# Reshaping a minibinder against an archaeal hydrolase domain

The starting design was a 73-residue minibinder that laid its first strand alongside a strand of the target, an archaeal AB hydrolase-1 domain-containing protein, and rested a helix against the neighbouring surface.

Target sequence: MASINSFDNTKIHYVSHKSIKDTIIFVHGWPHNHTVWNREIKHFSGKGWGIIALDLRGHGMSGKPATKSAYKMENFARDIKELIVKNKVKNPILVGHSFGGMVLLKFEELFP

Starting binder: MSELFHIDVVVYRNGRLYMLVEDSDGRIYKIEDDGDGVKVELDPDDEDARNLTPEQIREIRREFLKFVFEELS

The two are predicted to dock like this:
Amino acid sequence: MASINSFDNTKIHYVSHKSIKDTIIFVHGWPHNHTVWNREIKHFSGKGWGIIALDLRGHGMSGKPATKSAYKMENFARDIKELIVKNKVKNPILVGHSFGGMVLLKFEELFP
Amino acid sequence: MSELFHIDVVVYRNGRLYMLVEDSDGRIYKIEDDGDGVKVELDPDDEDARNLTPEQIREIRREFLKFVFEELS
């Protein structure tokens, strides 16, 4: 189990498995947490992929800031950017379910 | 009836987006966007897609992810 403090000091909780292949970053949807990916984590880590699966801000074991403005779509996307930078992930592969997919569309918009 | 589209899963890999999308009738579309065009693999008129259970959708998602990582790697 691991965590980072994101750009606004919100704690972002995640699980990770390091590997020789590229790292897959799994992003859950509302109102879940990273454990929705447990089957995929087992499958892809067993195939030698690197894994990061986070709890989004406001979810799971991540920080839950009380202000409405902390939950702008941009902030969700910035959390993923912070995770990539702080874990030194080269050439990440991003997978998002439902709301997490929308976060990834915003991420691509902000960090092409 | 609301004509909402729901993103089931998005994969961003090597500058390409792969999407599994559900329409308001429960049909599932596999969409690939490489910047030059969009490929859609499921027929919107497929009656089997309209009757998919949540378990069937989860299995389609799993097969889609396997396809993206195994077939296009």
């Amino acid at each position: 189990m691991a965590s980072i403090n994101s750009f606004d000091n919100t704690k972002i909780h995640y699980v990770s498995h390091k590997s020789i292949k590229d790292t897959i970053i799994f992003v859950h949807g509302w109102p879940h947490n990273h454990t929705v990916w447990n089957r995929e984590i087992k499958h892809f880590s067993g195939k030698g992929w690197g894994i990061i699966a986070l709890d989004l801000r406001g979810h799971g074991m991540s920080g839950k800031p009380a202000t409405k403005s902390a939950y702008k779509m941009e902030n969700f996307a910035r959390d993923i950017k912070e995770l990539i930078v702080k874990n030194k992930v080269k050439n990440p592969i991003l997978v998002g379910h439902s709301f997490g997919g929308m976060v990834l569309l915003k991420f691509e918009e902000l960090f092409p | 009836m609301s004509e909402l589209f729901h993103i089931d899963v998005v994969v961003y890999r090597n500058g390409r987006l792969y999407m599994l999308v559900e329409d308001s009738d429960g049909r599932i579309y596999k969409i690939e966007d490489d910047g030059d065009g969009v490929k859609v693999e499921l027929d919107p008129d497929d009656e089997d897609a309209r009757n998919l259970t949540p378990e069937q959708i989860r299995e389609i998602r799993r097969e889609f992810l396997k396809f993206v990582f195994e077939e296009l790697s």

Every structure here was predicted, and every effect came from a computed assessment of the interface rather than a measurement.

The backbones of binder Asp8, Val10 and Tyr12 hydrogen-bonded to those of target Ser98, Gly96 and Leu94, respectively. On the binder's helix, Arg61 engaged target His97, Arg62 formed a salt bridge with target Glu40, and Phe69 sat among target Ile24, Phe44, Trp49, Ile93 and Val95. Each round mutated the parent, meaning the best binder so far.

## The paired strand and the helix beside it

Round 1 changed Asp8 to Pro and Leu65 to Ile. Asp8 had paired with target Ser98, while Leu65 had grazed target Trp37, Glu40, Phe44 and Val95. The variant underperformed the parent in silico and could not be placed reliably. Proline lacks an amide hydrogen and may have disrupted strand pairing, though its effect was not isolated.

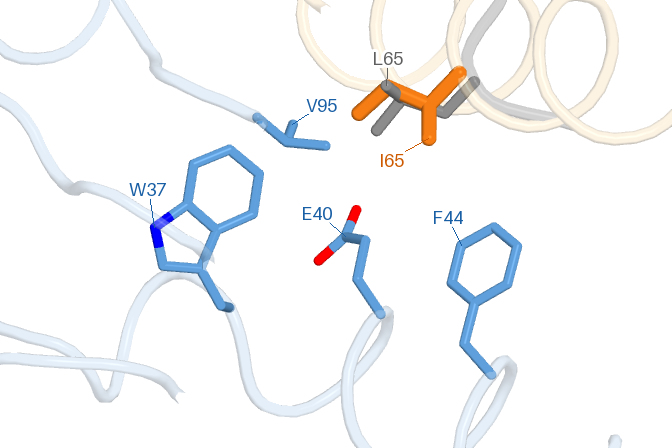
Leu65 to Ile, with the old side chain gray, the new one orange, and target Trp37, Glu40, Phe44 and Val95 blue. Here and below, any dashes link polar atoms that lie close in one sampled model; the text counts only contacts that most of the models share.

Round 2 combined Tyr12 to Ile with Lys66 to Ile. The tyrosine had rested on target Leu94 and Glu108, and the lysine had brushed target His43. This pair outperformed the parent in silico, and both mutations were kept. Ile12 preserved the tyrosine's contacts and added target Leu104, while Ile66 lightly met target His43 and Phe44. Isoleucine suits strands and nonpolar neighbours, but either mutation could have supplied the gain.

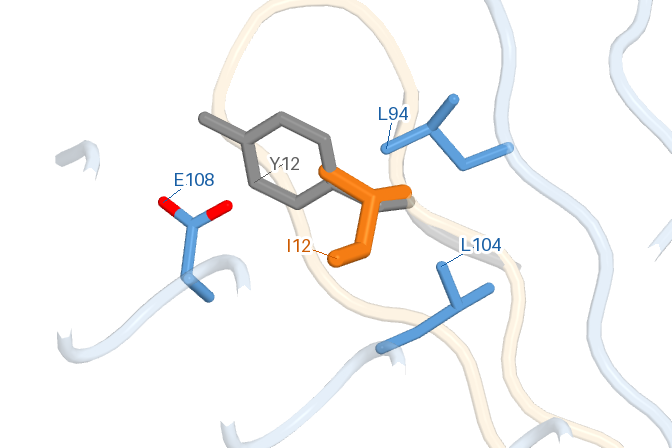
Tyr12 to Ile, beside target Leu94, Leu104 and Glu108.

In round 3, Val9 to Phe enlarged a residue that had skimmed target Val95, Gly96 and His97. The result underperformed in silico. The ring reached target Trp37 and His97, but binder Arg61 lost its hold on His97 and binder Leu65 left target Val95, suggesting that the extra bulk displaced the helix.

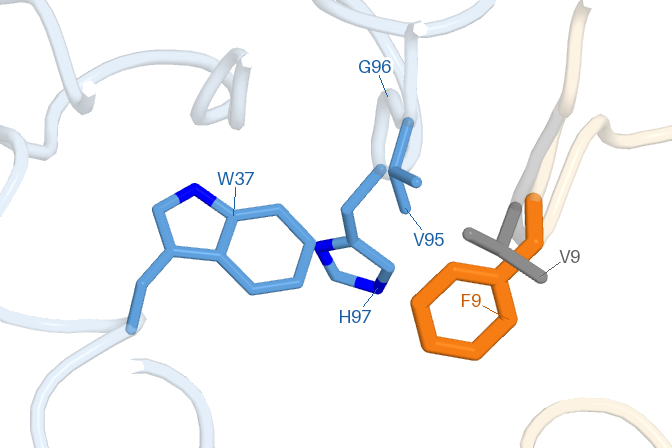
Val9 to Phe, with target Trp37, Val95, Gly96 and His97.

Round 4 made Arg13 to Lys and Leu65 to Met. In the parent, Arg13 lay against target Ile93, and Leu65 against target Phe44 and Val95. The variant roughly matched the parent in silico and was set aside. Lys13 retained Ile93, while Met65 shifted to target Trp37 and Glu40, perhaps an even exchange of packing.

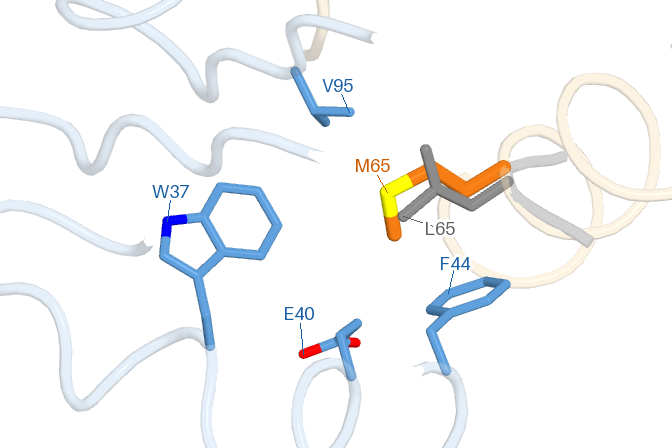
Leu65 to Met, among target Trp37, Glu40, Phe44 and Val95.

## Around target Leu105, Val95 and His97

Round 5 tried Leu17 to Ile on the binder's second strand, where the leucine touched target Leu105. Performance in silico was essentially unchanged, and Leu17 stayed. Isoleucine made the same contact, so either nonpolar shape seemed adequate.

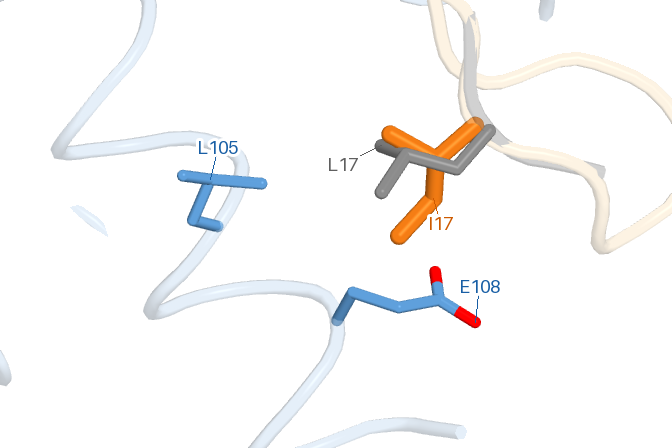
Leu17 to Ile, near target Leu105 and Glu108.

Leu65 to Asn, in round 6, replaced the side chain lying against target Phe44 and Val95. It underperformed the parent by a wide margin in silico. Asn65 held no lasting contact with the target, probably because a short, polar amide was a poor partner for these hydrophobic residues.

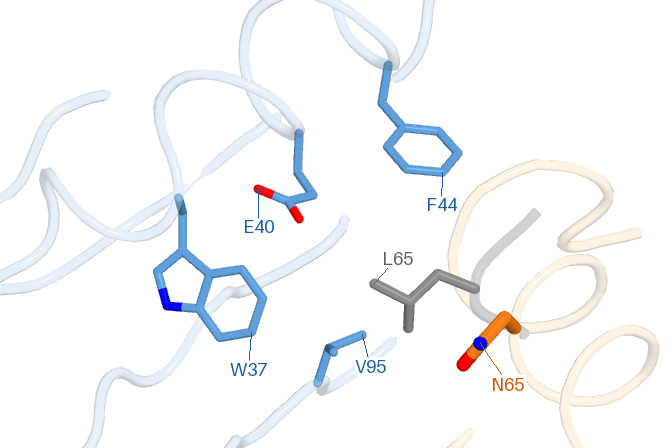
Leu65 to Asn, with target Trp37, Glu40, Phe44 and Val95.

Round 7 introduced Ile7 to Lys at a position in light contact with target Ser98, Met102 and Leu105. In silico, the mutant underperformed. Lys7 leaned on Leu105, but binder Arg61 stopped packing against target His97. Placing a charge beside nonpolar residues may have cost more than the closer contact returned.

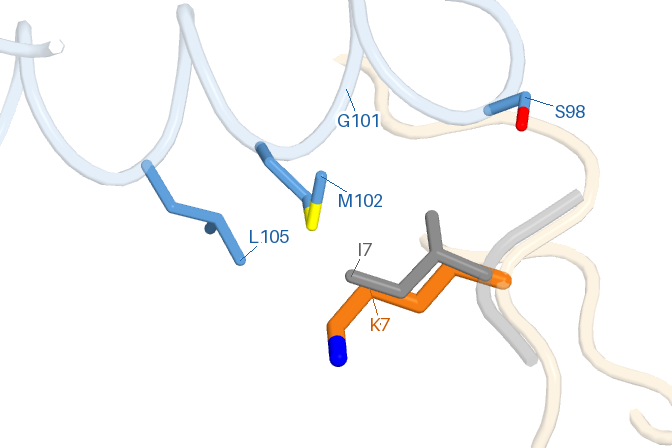
Ile7 to Lys, near target Ser98, Gly101, Met102 and Leu105.

Round 8 changed Arg61 to Tyr, where arginine had both packed against and hydrogen-bonded to target His97. The parent outperformed this variant in silico. Tyrosine kept the packing without the hydrogen bond, a loss that a new salt bridge between binder Glu55 and target Arg39 apparently did not offset.

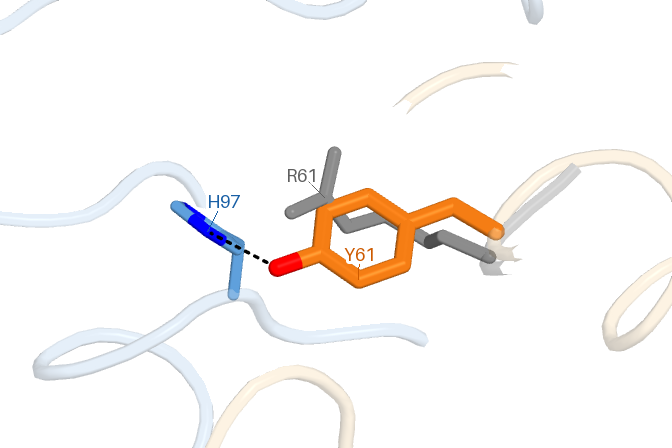
Arg61 to Tyr, beside target His97.

## The target's His43 helix and the middle of the paired strand

Round 9 joined Arg62 to Pro with Glu70 to Lys. Arg62 had sat near the like charge of target Arg39, and Glu70 had grazed target His43 and Lys47. The combination underperformed badly in silico, with no trustworthy placement on the target. Proline may have distorted the binder's helix, although this round alone could not separate the mutations.

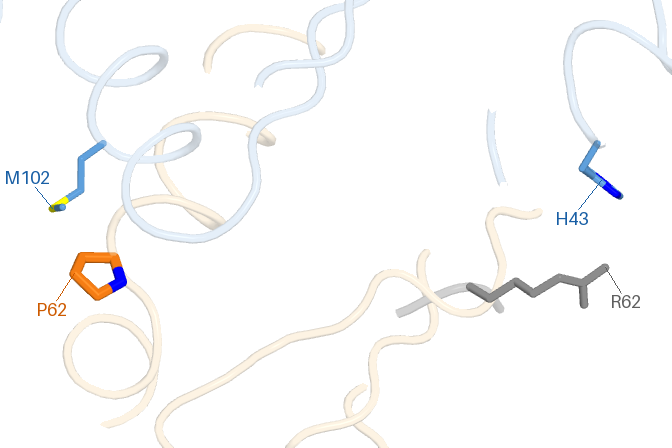
Arg62 to Pro, with the variant laid onto the parent's pose, and target His43 and Met102.

In round 10, Val11 to Trp altered a strand residue that rested on target Val95. This design fell far short of the parent in silico. No dependable arrangement of the complex emerged; plausibly, the large indole could not fit where the strands met.

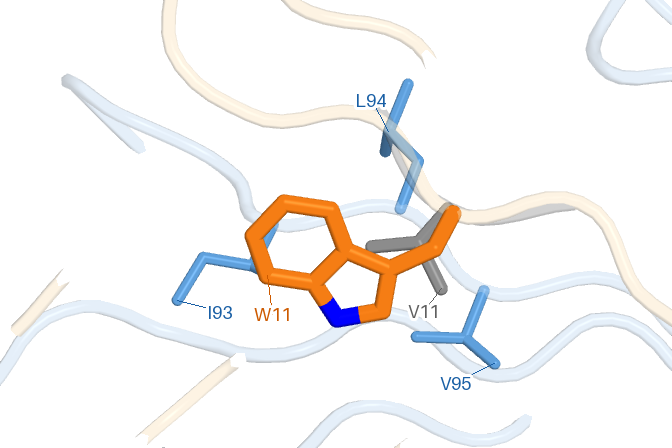
Val11 to Trp, alongside target Ile93, Leu94 and Val95.

Round 11 tested Glu70 to Lys alone, replacing the glutamate that brushed target His43 and Lys47. It outperformed the parent in silico and was carried forward. Lys70 had no persistent target partner, but binder Arg13 gained a salt bridge to target Asp22 and a hydrogen bond to the backbone of target Asn91. Binder Ile12 and Leu65 lost their packing on target Leu94 and Val95, respectively. These distant shifts did not clearly explain the benefit, but the result pointed to proline as the problem in round 9.

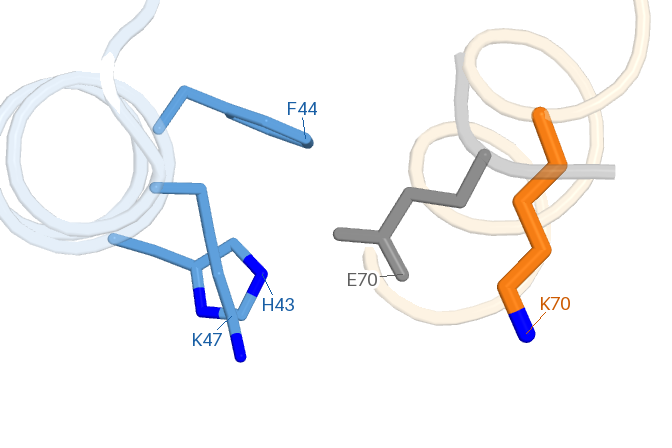
Glu70 to Lys, near target His43, Phe44 and Lys47.

Round 12 made Arg62 to Lys, at a stage when the arginine only skimmed target His43. The mutant underperformed its parent in silico. Lys62 found no stable contact, and binder Arg13 lost its interactions with target Asn91. Positive charge alone was apparently not what this position needed.

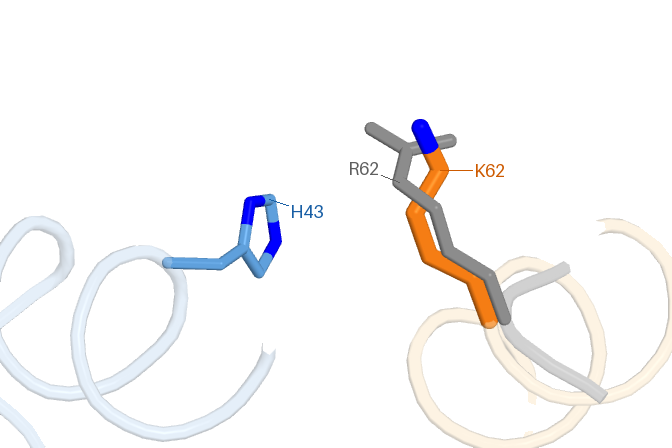
Arg62 to Lys, beside target His43.

Round 13 changed the same Arg62 to His, again starting from a glancing contact with target His43. Histidine outperformed arginine in silico, and this design became the parent. His62 nestled against target Arg39, Glu40 and His43 and hydrogen-bonded to Glu40. Binder Glu59 gained a salt bridge to Arg39 and binder Leu65 regained target Val95, although binder Arg13 lost some contacts. A compact, mostly neutral ring probably fitted beside Arg39 better than a long, positively charged chain.

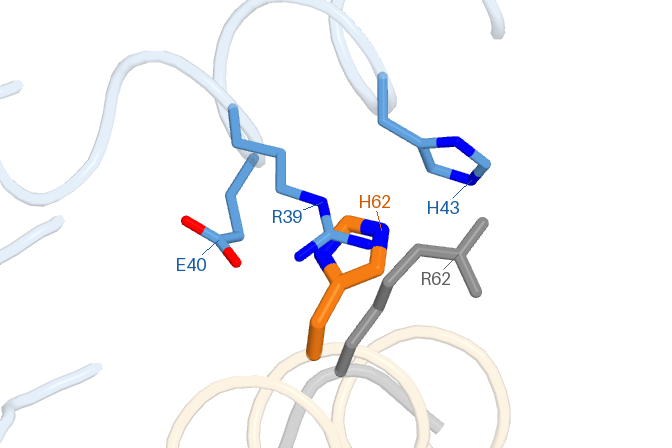
Arg62 to His, with target Arg39, Glu40 and His43.

## The patch around target Trp49 and the strand near Gly96

Round 14 tried Phe69 to Val, shrinking the residue that sat among target Ile24, Phe44, Trp49, Ile93 and Val95. The two designs were about level in silico, and Phe69 was retained. Valine kept Ile24, Phe44 and Trp49, while binder Arg13 and Asn14 gained hydrogen bonds to target Asn91, which may have compensated for the reduced packing.

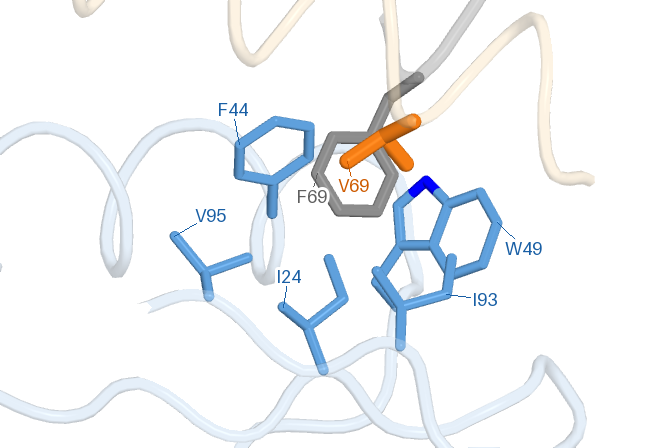
Phe69 to Val, among target Ile24, Phe44, Trp49, Ile93 and Val95.

Round 15 paired Val9 to Asn with Pro54 to Asp. Val9 had lightly touched target Trp37, Val95, Gly96 and His97, whereas Pro54 had no regular partner on the target. Together they underperformed severely in silico. Asn9 no longer reached Val95, and Asp54 made no lasting contact. New hydrogen bonds from binder Ile7 to target Ser98 and binder Asp8 to target His97 did not rescue the design. Partly burying a polar amide at position 9 was a plausible cost, but Asp54 could not be excluded.

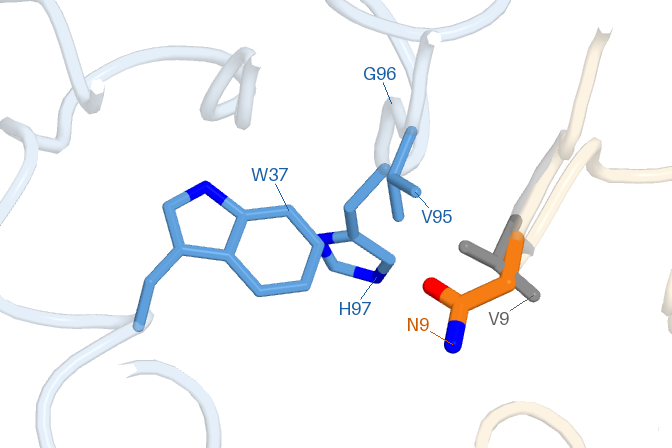
Val9 to Asn, with target Trp37, Val95, Gly96 and His97.

In round 16, Ser73 to Ala changed the binder's terminal residue, which had grazed target Trp49. It made little difference in silico and was not adopted. Alanine formed no consistent contact, suggesting that this position contributed little.

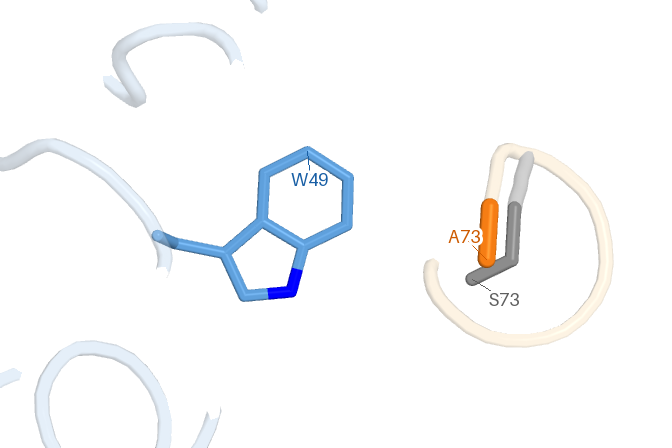
Ser73 to Ala, near target Trp49.

Round 17 introduced Val9 to His, replacing the valine that skimmed target Trp37, Val95, Gly96 and His97. The variant greatly underperformed in silico, and its position on the target was uncertain. Taken with the phenylalanine and asparagine variants, this suggested a preference for a small, nonpolar side chain here.

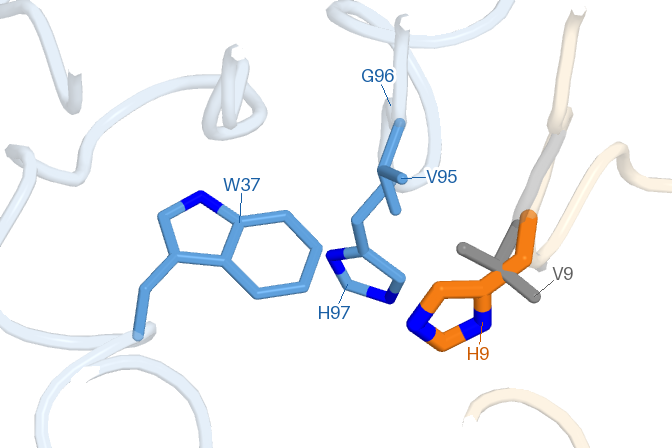
Val9 to His, beside target Trp37, Val95, Gly96 and His97.

## The interface as a whole

The best design came from round 13 and carried Tyr12 to Ile, Arg62 to His, Lys66 to Ile and Glu70 to Lys. It far outperformed the starting design in silico, and its interface was predicted with confidence.

Final binder: MSELFHIDVVVIRNGRLYMLVEDSDGRIYKIEDDGDGVKVELDPDDEDARNLTPEQIREIRHEFLIFVFKELS

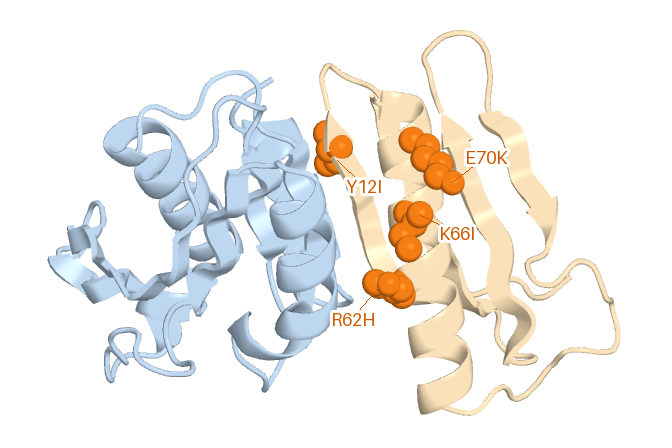
The final complex, with the target pale blue, the binder pale orange, and side chains that differ from the start as orange spheres.

The predictions favored a binder that paired its backbone with the target's strand through positions 8, 10 and 12, with compact valines at 9 and 11. Isoleucines at 12 and 66 were favored as a pair. Along the helix, the preferred residues were arginine at 61 to hydrogen-bond with target His97, histidine at 62 to fit beside target Arg39 and Glu40, and a hydrophobic residue such as leucine at 65. Either phenylalanine or valine at 69 served the patch around target Phe44 and Trp49, and lysine was preferred to glutamate at 70 without a direct contact to explain it.

The predictions argued against bulky residues at binder positions 9 and 11, lysine at 7 or 62, tyrosine at 61 and a short polar residue at 65. Polar residues at 9, and proline within the paired strand or at 62, also looked worth avoiding, though that evidence was less direct.